The target is a restriction endonuclease domain-containing protein from unclassified Cyanobacteriota.

Target sequence: MIPENLLNQAARWGFRYEVDKCGMTSIYSNNPDDRWKLELVSDRWILKINEIPQINFVSTEALQFLERQWLQNKTNNSGETDTE

Starting antibody, heavy chain then light chain, each numbered straight along its own sequence: VH: EVQLQESGPSLVKPSQTLSLTCSVTGDSVTRTEWSWIRKFPGNKLEYMGYINERGSTAYHPSLKSRISITRDTSKNQYYLQLNSVTTEDTATYYCARYLLEYWGQGTSVTVSS VL: DIVLTQSPATLSVTPGDSVSLSCRASQSVGINLHWYQQKSHESPRLLIKYASILQSGIPSRFSGSGSGTDFTLSINSVETEDFGMYFCQQDNSWPYTFGGGTKLEIK

A model of the two together, with the target as the first chain:
Amino acid sequence: MIPENLLNQAARWGFRYEVDKCGMTSIYSNNPDDRWKLELVSDRWILKINEIPQINFVSTEALQFLERQWLQNKTNNSGETDTE
Amino acid sequence: EVQLQESGPSLVKPSQTLSLTCSVTGDSVTRTEWSWIRKFPGNKLEYMGYINERGSTAYHPSLKSRISITRDTSKNQYYLQLNSVTTEDTATYYCARYLLEYWGQGTSVTVSS
Amino acid sequence: DIVLTQSPATLSVTPGDSVSLSCRASQSVGINLHWYQQKSHESPRLLIKYASILQSGIPSRFSGSGSGTDFTLSINSVETEDFGMYFCQQDNSWPYTFGGGTKLEIK
């Protein structure tokens, strides 16, 4: 999939992304306890934790990572707001 | 393992209210989105609506005046109410969890005099 | 409402044939297009999510491709258990909609 498709989906899930002065694209967690980001380098998404590269994802793997994060966030939010 | 099971009447008279229950095990109805989908005779599928993790609902525009989706978190169930049914509401009704990777077995509902 | 048009309506094949099923959206859905299989007397089963991601437990002979408006589900070497209905579904825009389905049947 092309990077624009991944970014659009990430935005729909509520993730923040940035394109810096050099054209570098990064996706960040909205959860302040998370220390990960995804950084686009050529045709790969590099998962970094505390700025240390961990995994080189192809686009579909990066999407699945974001989906898992999004689902975890939904679980946490719903438990906090709907139940007594 | 997540499991969903529909229950309710198989026959409803025109103008009455169709009420269905989805019982969920292996997950909480306060997580993600929980949907009602129906399949008409002739294999046409319709996404009727859902209730999300916050208890907010979305309904198909054609049903909005007649449909209600609610939940009971203590029973881990969610419900479909469809008012003023006609024979055009005859269908198999499914409950499902977002992204529709888990479906109930479906329940056949006939609307007939 | 986004209309999903599936073609062909019916596809008659012999086991071992390779086939492609089409889904066309009336406006762009990005990658928010999912594929389901439904056999007689069963609930739908998710095959492919986000146009191209194979769901866990689905045989690798299934694959999906496309983005925007044109999508394809491919089955390499159809098995006897693959016969049934196939539906595409979009969740890009509310209301979420399904295609009319393609029936895959034995020739």

Every structure and every binding outcome here is computed, scored by a model from its own predicted interfaces; nothing is measured in a lab.

Which direction does the predicted affinity for the target move with three mutations: tyrosine in place of heavy Thr30, phenylalanine in place of heavy Tyr98 and phenylalanine in place of light Ile53? In the template, heavy Thr30 grazes the target's Ser78, heavy Tyr98 packs against its Trp70, and light Ile53 sits over its Thr60, Leu63 and Gln64.

Result: Downward, and by a large predicted margin, so the template stays. The model can't place this variant with confidence, so there are no new contacts to read. Bulkier side chains at heavy 30 and light 53 may crowd the surface, but the three mutations can't be separated.

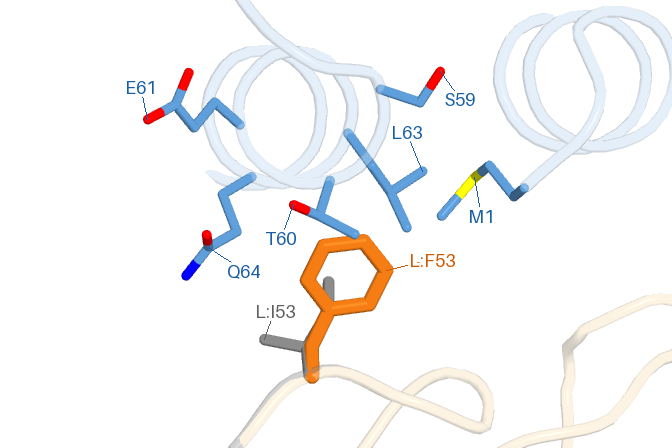
Phenylalanine (orange) in place of light Ile53 (gray), laid onto the template's pose beside the target's Thr60, Leu63 and Gln64 (blue). Each close-up shows one of several predicted models, with close polar atoms joined by dashes; a bond that most other predictions lack is treated as absent in the text.

Is the variant with methionine in place of heavy Glu53 predicted to be a stronger or weaker binder than the template? Heavy Glu53, in the second heavy loop, packs on the target's Lys74 and Ser78 and forms a salt bridge with Lys74.

Result: Neither; it is predicted to be about on par, and the template is kept. The pose shifts. Met53 only skims Leu71 and Lys74, while the side chain of heavy Arg54 now hydrogen-bonds to the backbone of Lys74. That new bond may offset the lost charge pair.

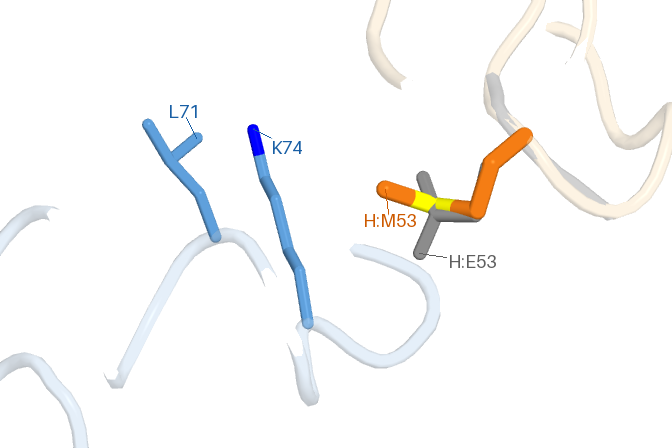
Methionine in place of heavy Glu53, with the old binder laid onto the new pose, near the target's Leu71 and Lys74.

Consider glutamine in place of heavy Tyr98, asparagine in place of light Ile53 and asparagine in place of light Asp91. Does the trio raise, lower, or preserve predicted binding to the target? Heavy Tyr98 lies on the target's Trp70, light Ile53 covers Thr60, Leu63 and Gln64, and light Asp91 lightly touches Arg12.

Result: Lowers it, steeply, by the model's estimate; the template is unchanged. No trustworthy pose emerges. Two of the mutations put polar amides where an aromatic ring and a greasy side chain had packed, a plausible cause, though the share of each is unknown.

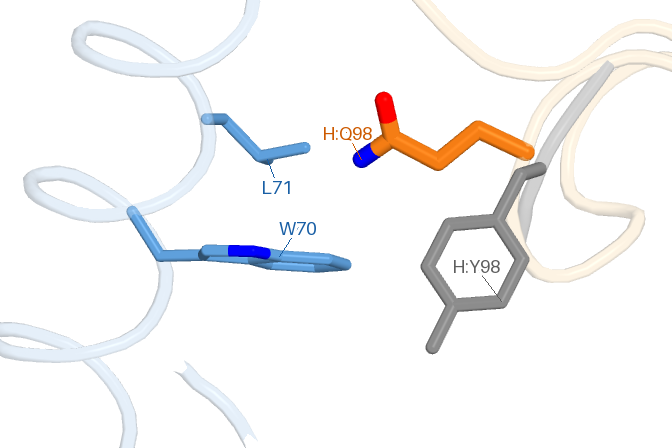
Glutamine in place of heavy Tyr98, laid onto the template's pose, near the target's Trp70 and Leu71.

Does the variant with isoleucine in place of heavy Thr32, proline in place of heavy Glu53 and phenylalanine in place of light Tyr50 hold on to the target more tightly? Heavy Thr32 brushes the target's Leu71, heavy Glu53 pairs with Lys74, and light Tyr50 packs on Trp13, Leu63 and Glu67.

Result: Seemingly not; its predicted grip loosens greatly, and the template stands. The model offers no reliable placement. Losing the charge at heavy 53 is unlikely to be the whole story, since methionine there is predicted to be neutral. Proline's rigidity may matter more, but the variant doesn't isolate it.

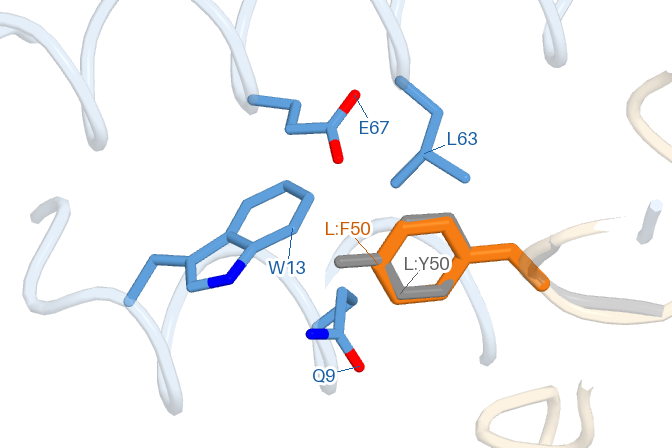
Phenylalanine in place of light Tyr50, laid onto the template's pose, near the target's Trp13, Leu63 and Glu67.

Which direction does the predicted affinity move with glycine in place of light Lys49 and lysine in place of light Ser52? Light Lys49, a framework residue, forms a salt bridge with the target's Glu67, and light Ser52 just reaches Thr60.

Result: Downward, with a large predicted drop, so the template carries on. The pose is too uncertain to interpret. Glycine has no side chain to pair with Glu67, which probably hurts, although the new lysine at 52 could contribute too.

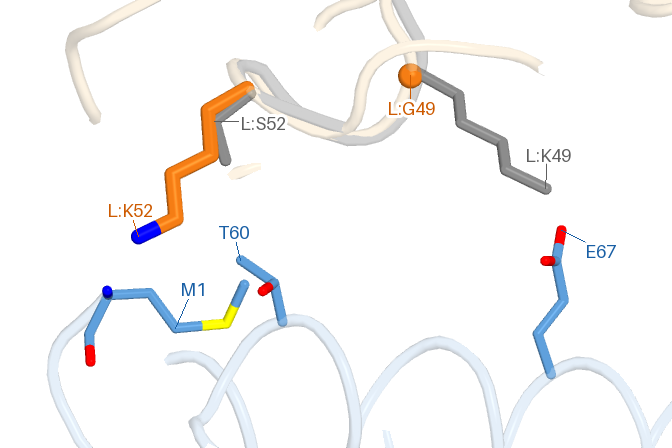
Glycine in place of light Lys49 and lysine in place of light Ser52, laid onto the template's pose, near the target's Met1, Thr60 and Glu67.

Is the variant with lysine in place of heavy Tyr98 and histidine in place of light Tyr50 predicted to be stronger or weaker than the template? Both tyrosines pack on the target: heavy Tyr98 on Trp70, light Tyr50 on Trp13, Leu63 and Glu67.

Result: Weaker, by a wide predicted margin, and the template remains. Again the model settles on no dependable pose. Each mutation gives up a large tyrosine ring next to a tryptophan, a likely cost, but the two effects can't be told apart.

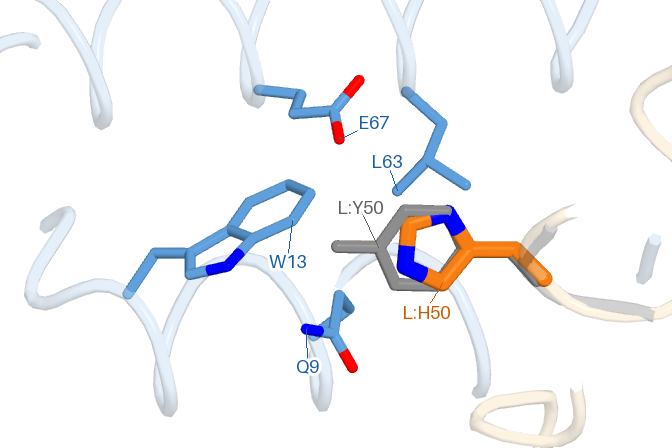
Histidine in place of light Tyr50, laid onto the template's pose, near the target's Trp13, Leu63 and Glu67.

Consider methionine in place of heavy Leu99 and valine in place of light Ile31. Do they raise, lower, or preserve predicted binding? Heavy Leu99 makes slight contact with the target's Glu67, while light Ile31 packs on Met1, Asn5 and Leu63.

Result: Lowers it, and the predicted fall is large; the template is retained. Both mutations swap one hydrophobic side chain for another, so the contacts don't explain so big a loss, and without a confident pose there is little more to learn.

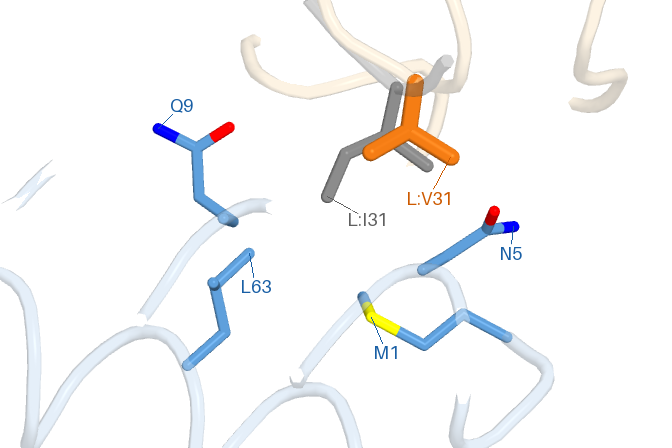
Valine in place of light Ile31, laid onto the template's pose, near the target's Met1, Asn5 and Leu63.

Does the variant with isoleucine in place of light Asn32, serine in place of light Lys49 and leucine in place of light Asp91 hold on more tightly? Light Asn32 hydrogen-bonds to the target's Gln9, light Lys49 pairs with Glu67, and light Asp91 touches Arg12 in passing.

Result: Seemingly not; its grip is predicted to loosen severely, and the template holds its place. The binding mode can't be assigned. All three mutations remove polar or charged groups that face polar or charged target residues, which probably costs binding, in unknown proportions.

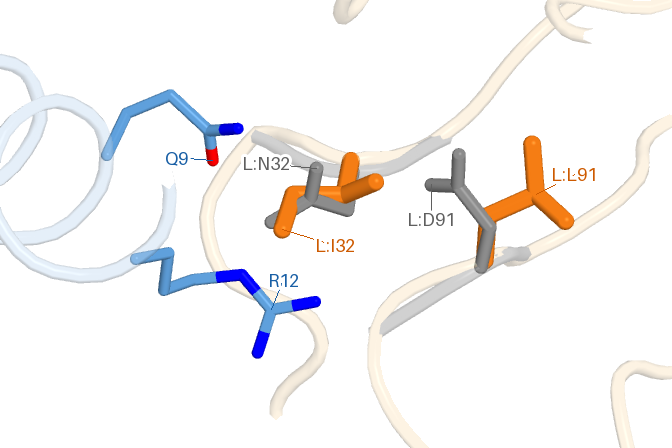
Isoleucine in place of light Asn32 and leucine in place of light Asp91, laid onto the template's pose, near the target's Gln9 and Arg12.

Which direction does the predicted affinity move with tyrosine in place of light Ser52? In the second light loop, light Ser52 has only a glancing contact with the target's Thr60.

Result: Upward, a plain predicted gain, and this variant becomes the template. Tyr52 packs on the target's Met1, and light Lys49 now packs on Glu67 as well as pairing with it, although light Ile53 loses its contact with Thr60. The likely benefit is a large aromatic side chain covering hydrophobic Met1, where serine is too small to do so.

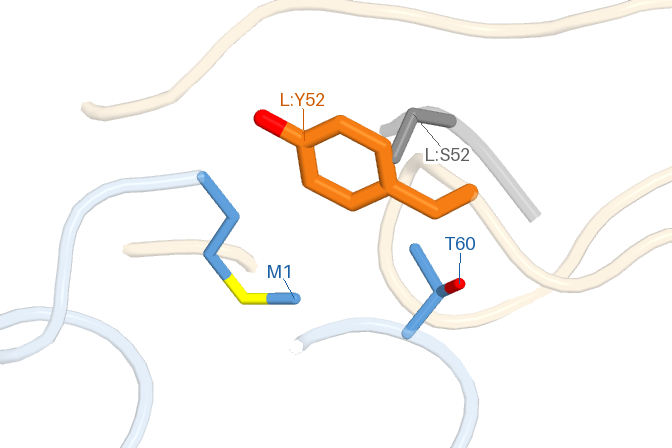
Tyrosine in place of light Ser52, near the target's Met1 and Thr60.

Is the variant with serine in place of heavy Thr30, aspartate in place of light Lys49 and alanine in place of light Tyr52 predicted to be stronger or weaker than the new template? Heavy Thr30 grazes the target's Ser78, light Lys49 holds Glu67, and light Tyr52 covers Met1.

Result: Weaker, by a large predicted margin, so the template with Tyr52 stays. No confident pose comes back. Aspartate at light 49 would set a negative charge facing the negative Glu67, a probable source of repulsion, but the loss of Tyr52 is mixed in.

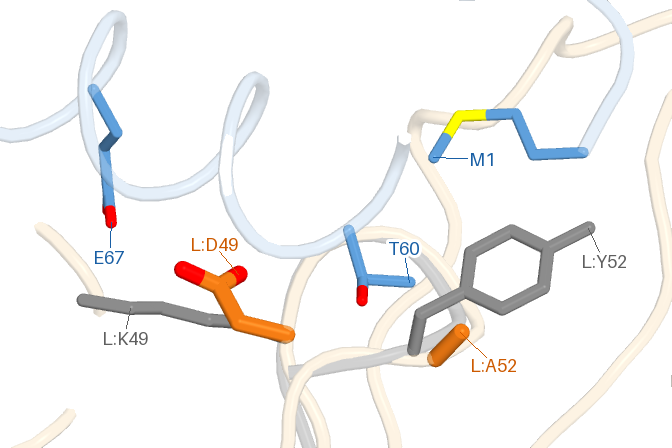
Aspartate in place of light Lys49 and alanine in place of light Tyr52, laid onto the template's pose, near the target's Met1, Thr60 and Glu67.

Consider glutamate in place of light Asn32, on its own. Does it raise, lower, or preserve predicted binding? Light Asn32, in the first light loop, hydrogen-bonds to the target's Gln9.

Result: Lowers it, drastically in the model's view, and the template is untouched. The variant's pose is unresolved. As the only mutation, it carries the whole predicted loss. Glutamate is polar too, so its extra length or its charge may be what fails to suit this spot.

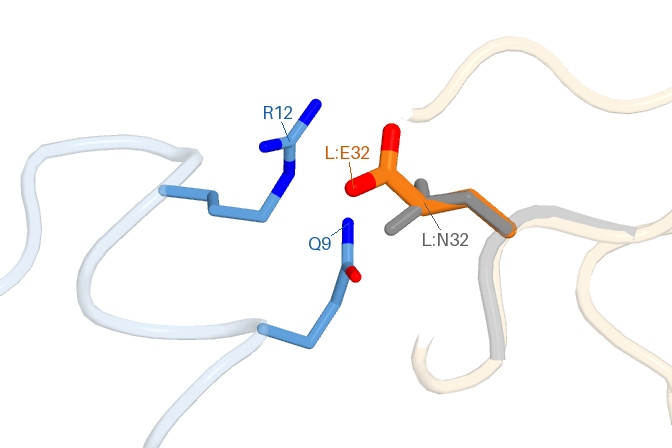
Glutamate in place of light Asn32, laid onto the template's pose, near the target's Gln9 and Arg12.

Does the variant with leucine in place of light Asn32 and glycine in place of light Tyr52 hold on more tightly? Light Asn32 bonds to the target's Gln9, and light Tyr52 packs on Met1.

Result: Seemingly not; the predicted grip loosens by a large amount, and the template persists. The model finds no pose it trusts. Leucine can't replace asparagine's side-chain hydrogen bond, and glycine has nothing to lay over Met1; either loss could matter.

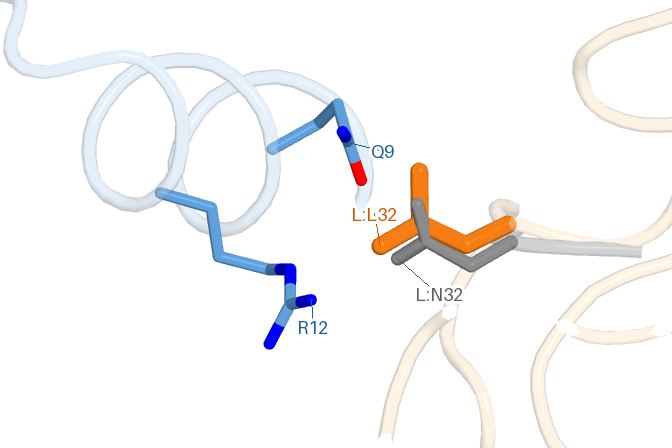
Leucine in place of light Asn32, laid onto the template's pose, near the target's Gln9 and Arg12.

Which direction does the predicted affinity move with glutamate in place of light Asn92? In the third light loop, the backbone of light Asn92 hydrogen-bonds to the target's Arg12.

Result: Nowhere; it is predicted to stay put, and the template isn't replaced. The backbone bond survives, and Glu92 adds a salt bridge with Arg12. The charges match, yet the extra pairing brings no clear predicted gain here.

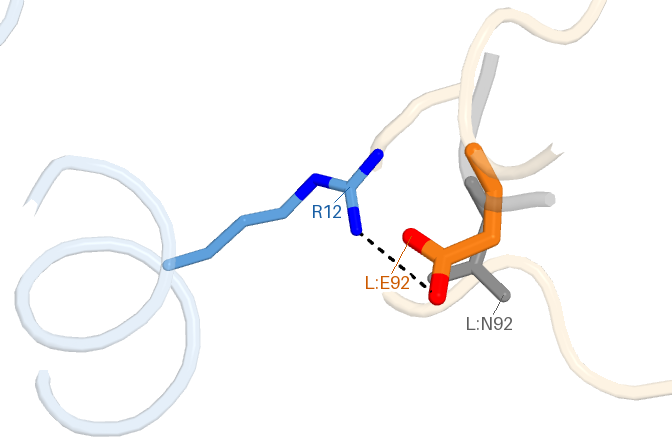
Glutamate in place of light Asn92, near the target's Arg12.

Is the variant with isoleucine in place of heavy Thr32 and aspartate in place of light Gly30 predicted to be stronger or weaker than the template? Heavy Thr32 has a marginal contact with the target's Lys74, and light Gly30 has no steady contact at all.

Result: Stronger, a plain predicted improvement, and both mutations enter the template. Ile32 packs on Lys74, while light Asp30 hydrogen-bonds to Asn5 and Asn8 and forms a salt bridge with Arg12. Filling an empty spot with an acid near a positive charge probably helps, but the pair can't be untangled.

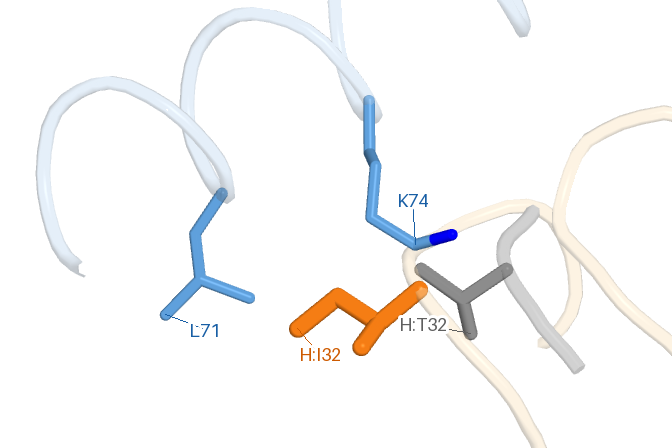
Isoleucine in place of heavy Thr32, near the target's Leu71 and Lys74.

Consider aspartate in place of heavy Glu33, aspartate in place of heavy Asn52 and glutamate in place of light Asn92. Do they raise, lower, or preserve predicted binding? Heavy Glu33 forms a salt bridge with the target's Lys74, heavy Asn52 touches nothing steadily, and light Asn92 hydrogen-bonds to Arg12.

Result: Raises it, again by a plain predicted step, and all three are carried forward. Asp33 keeps the salt bridge, Asp52 comes just within reach of Lys74, and Glu92 pairs with Arg12. Heavy Glu53 and Arg54 also pack on Asn77, and light Tyr50 hydrogen-bonds to Glu67. More negative charge near Lys74 and Arg12 is a reasonable explanation, with no single mutation earning the credit.

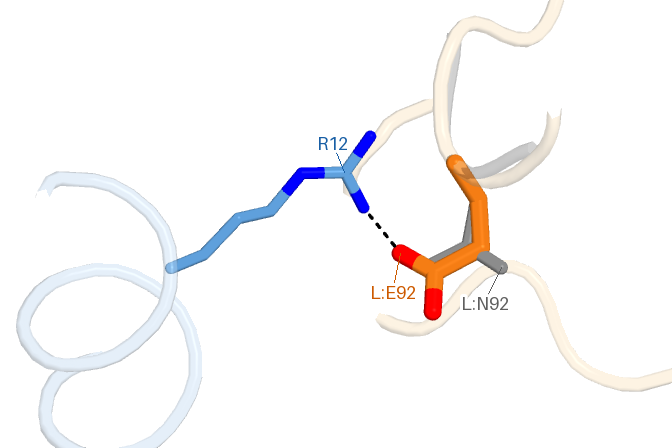
Glutamate in place of light Asn92, in the variant that also changes heavy Glu33 and Asn52, near the target's Arg12.

Does the variant with aspartate in place of light Ser93 hold on more tightly? Light Ser93 sits beside Glu92 but makes no steady contact with the target.

Result: Seemingly not; its predicted grip stays similar, so the template is kept. Asp93 only brushes Arg12, perhaps too loosely for its charge to count.

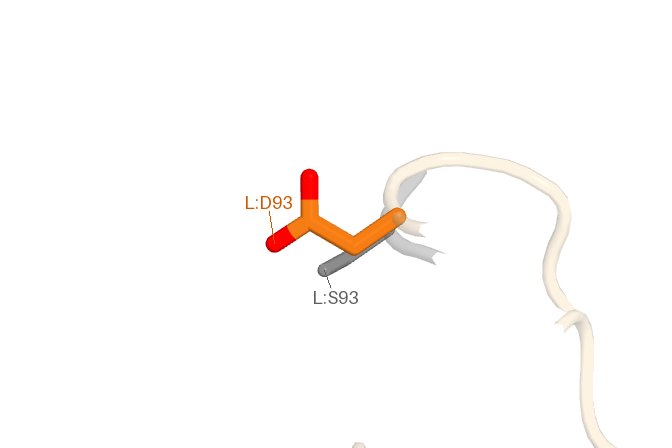
Aspartate in place of light Ser93, with no target residue close enough to be drawn.

The best design overall is therefore the template from the variant with heavy Asp33, heavy Asp52 and light Glu92. It is predicted to be far better than the start, though the model is only moderately confident in its interface.

Final design, heavy chain then light chain: VH: EVQLQESGPSLVKPSQTLSLTCSVTGDSVTRIDWSWIRKFPGNKLEYMGYIDERGSTAYHPSLKSRISITRDTSKNQYYLQLNSVTTEDTATYYCARYLLEYWGQGTSVTVSS VL: DIVLTQSPATLSVTPGDSVSLSCRASQSVDINLHWYQQKSHESPRLLIKYAYILQSGIPSRFSGSGSGTDFTLSINSVETEDFGMYFCQQDESWPYTFGGGTKLEIK

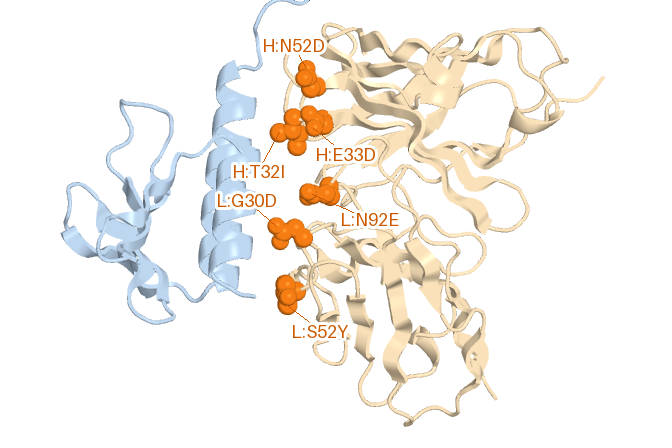
The whole final complex, target pale blue and binder pale orange, with side chains that differ from the start shown as orange spheres.

What does this target want from a binder? The predictions favor acids facing its positive residues: heavy Asp33 and Glu53 at Lys74, and light Glu92 at Arg12. Not every such charge pays, since heavy Glu53 tolerates methionine and light Glu92 is neutral when added alone. Light Lys49 faces the acidic Glu67, and every variant that replaces it is predicted to be far worse, always alongside other mutations.

Aromatic rings are favored at heavy 98, light 50 and light 52. Only light Tyr52 is tested alone, as a gain over serine; replacements of the two original tyrosines fail in company. Light Ile31 and Ile53 seem best left as they are, with the same caution. Heavy Ile32 appears in both a failing and a winning variant, so its value depends on, or is hidden by, its partners.

The clearest warning is at light 32: keep asparagine, because glutamate alone is predicted to cost a great deal, and the hydrophobic replacements fail in combination. Light Asp30 is promising but unproven by itself. Light 93 offers little to gain from an added acid.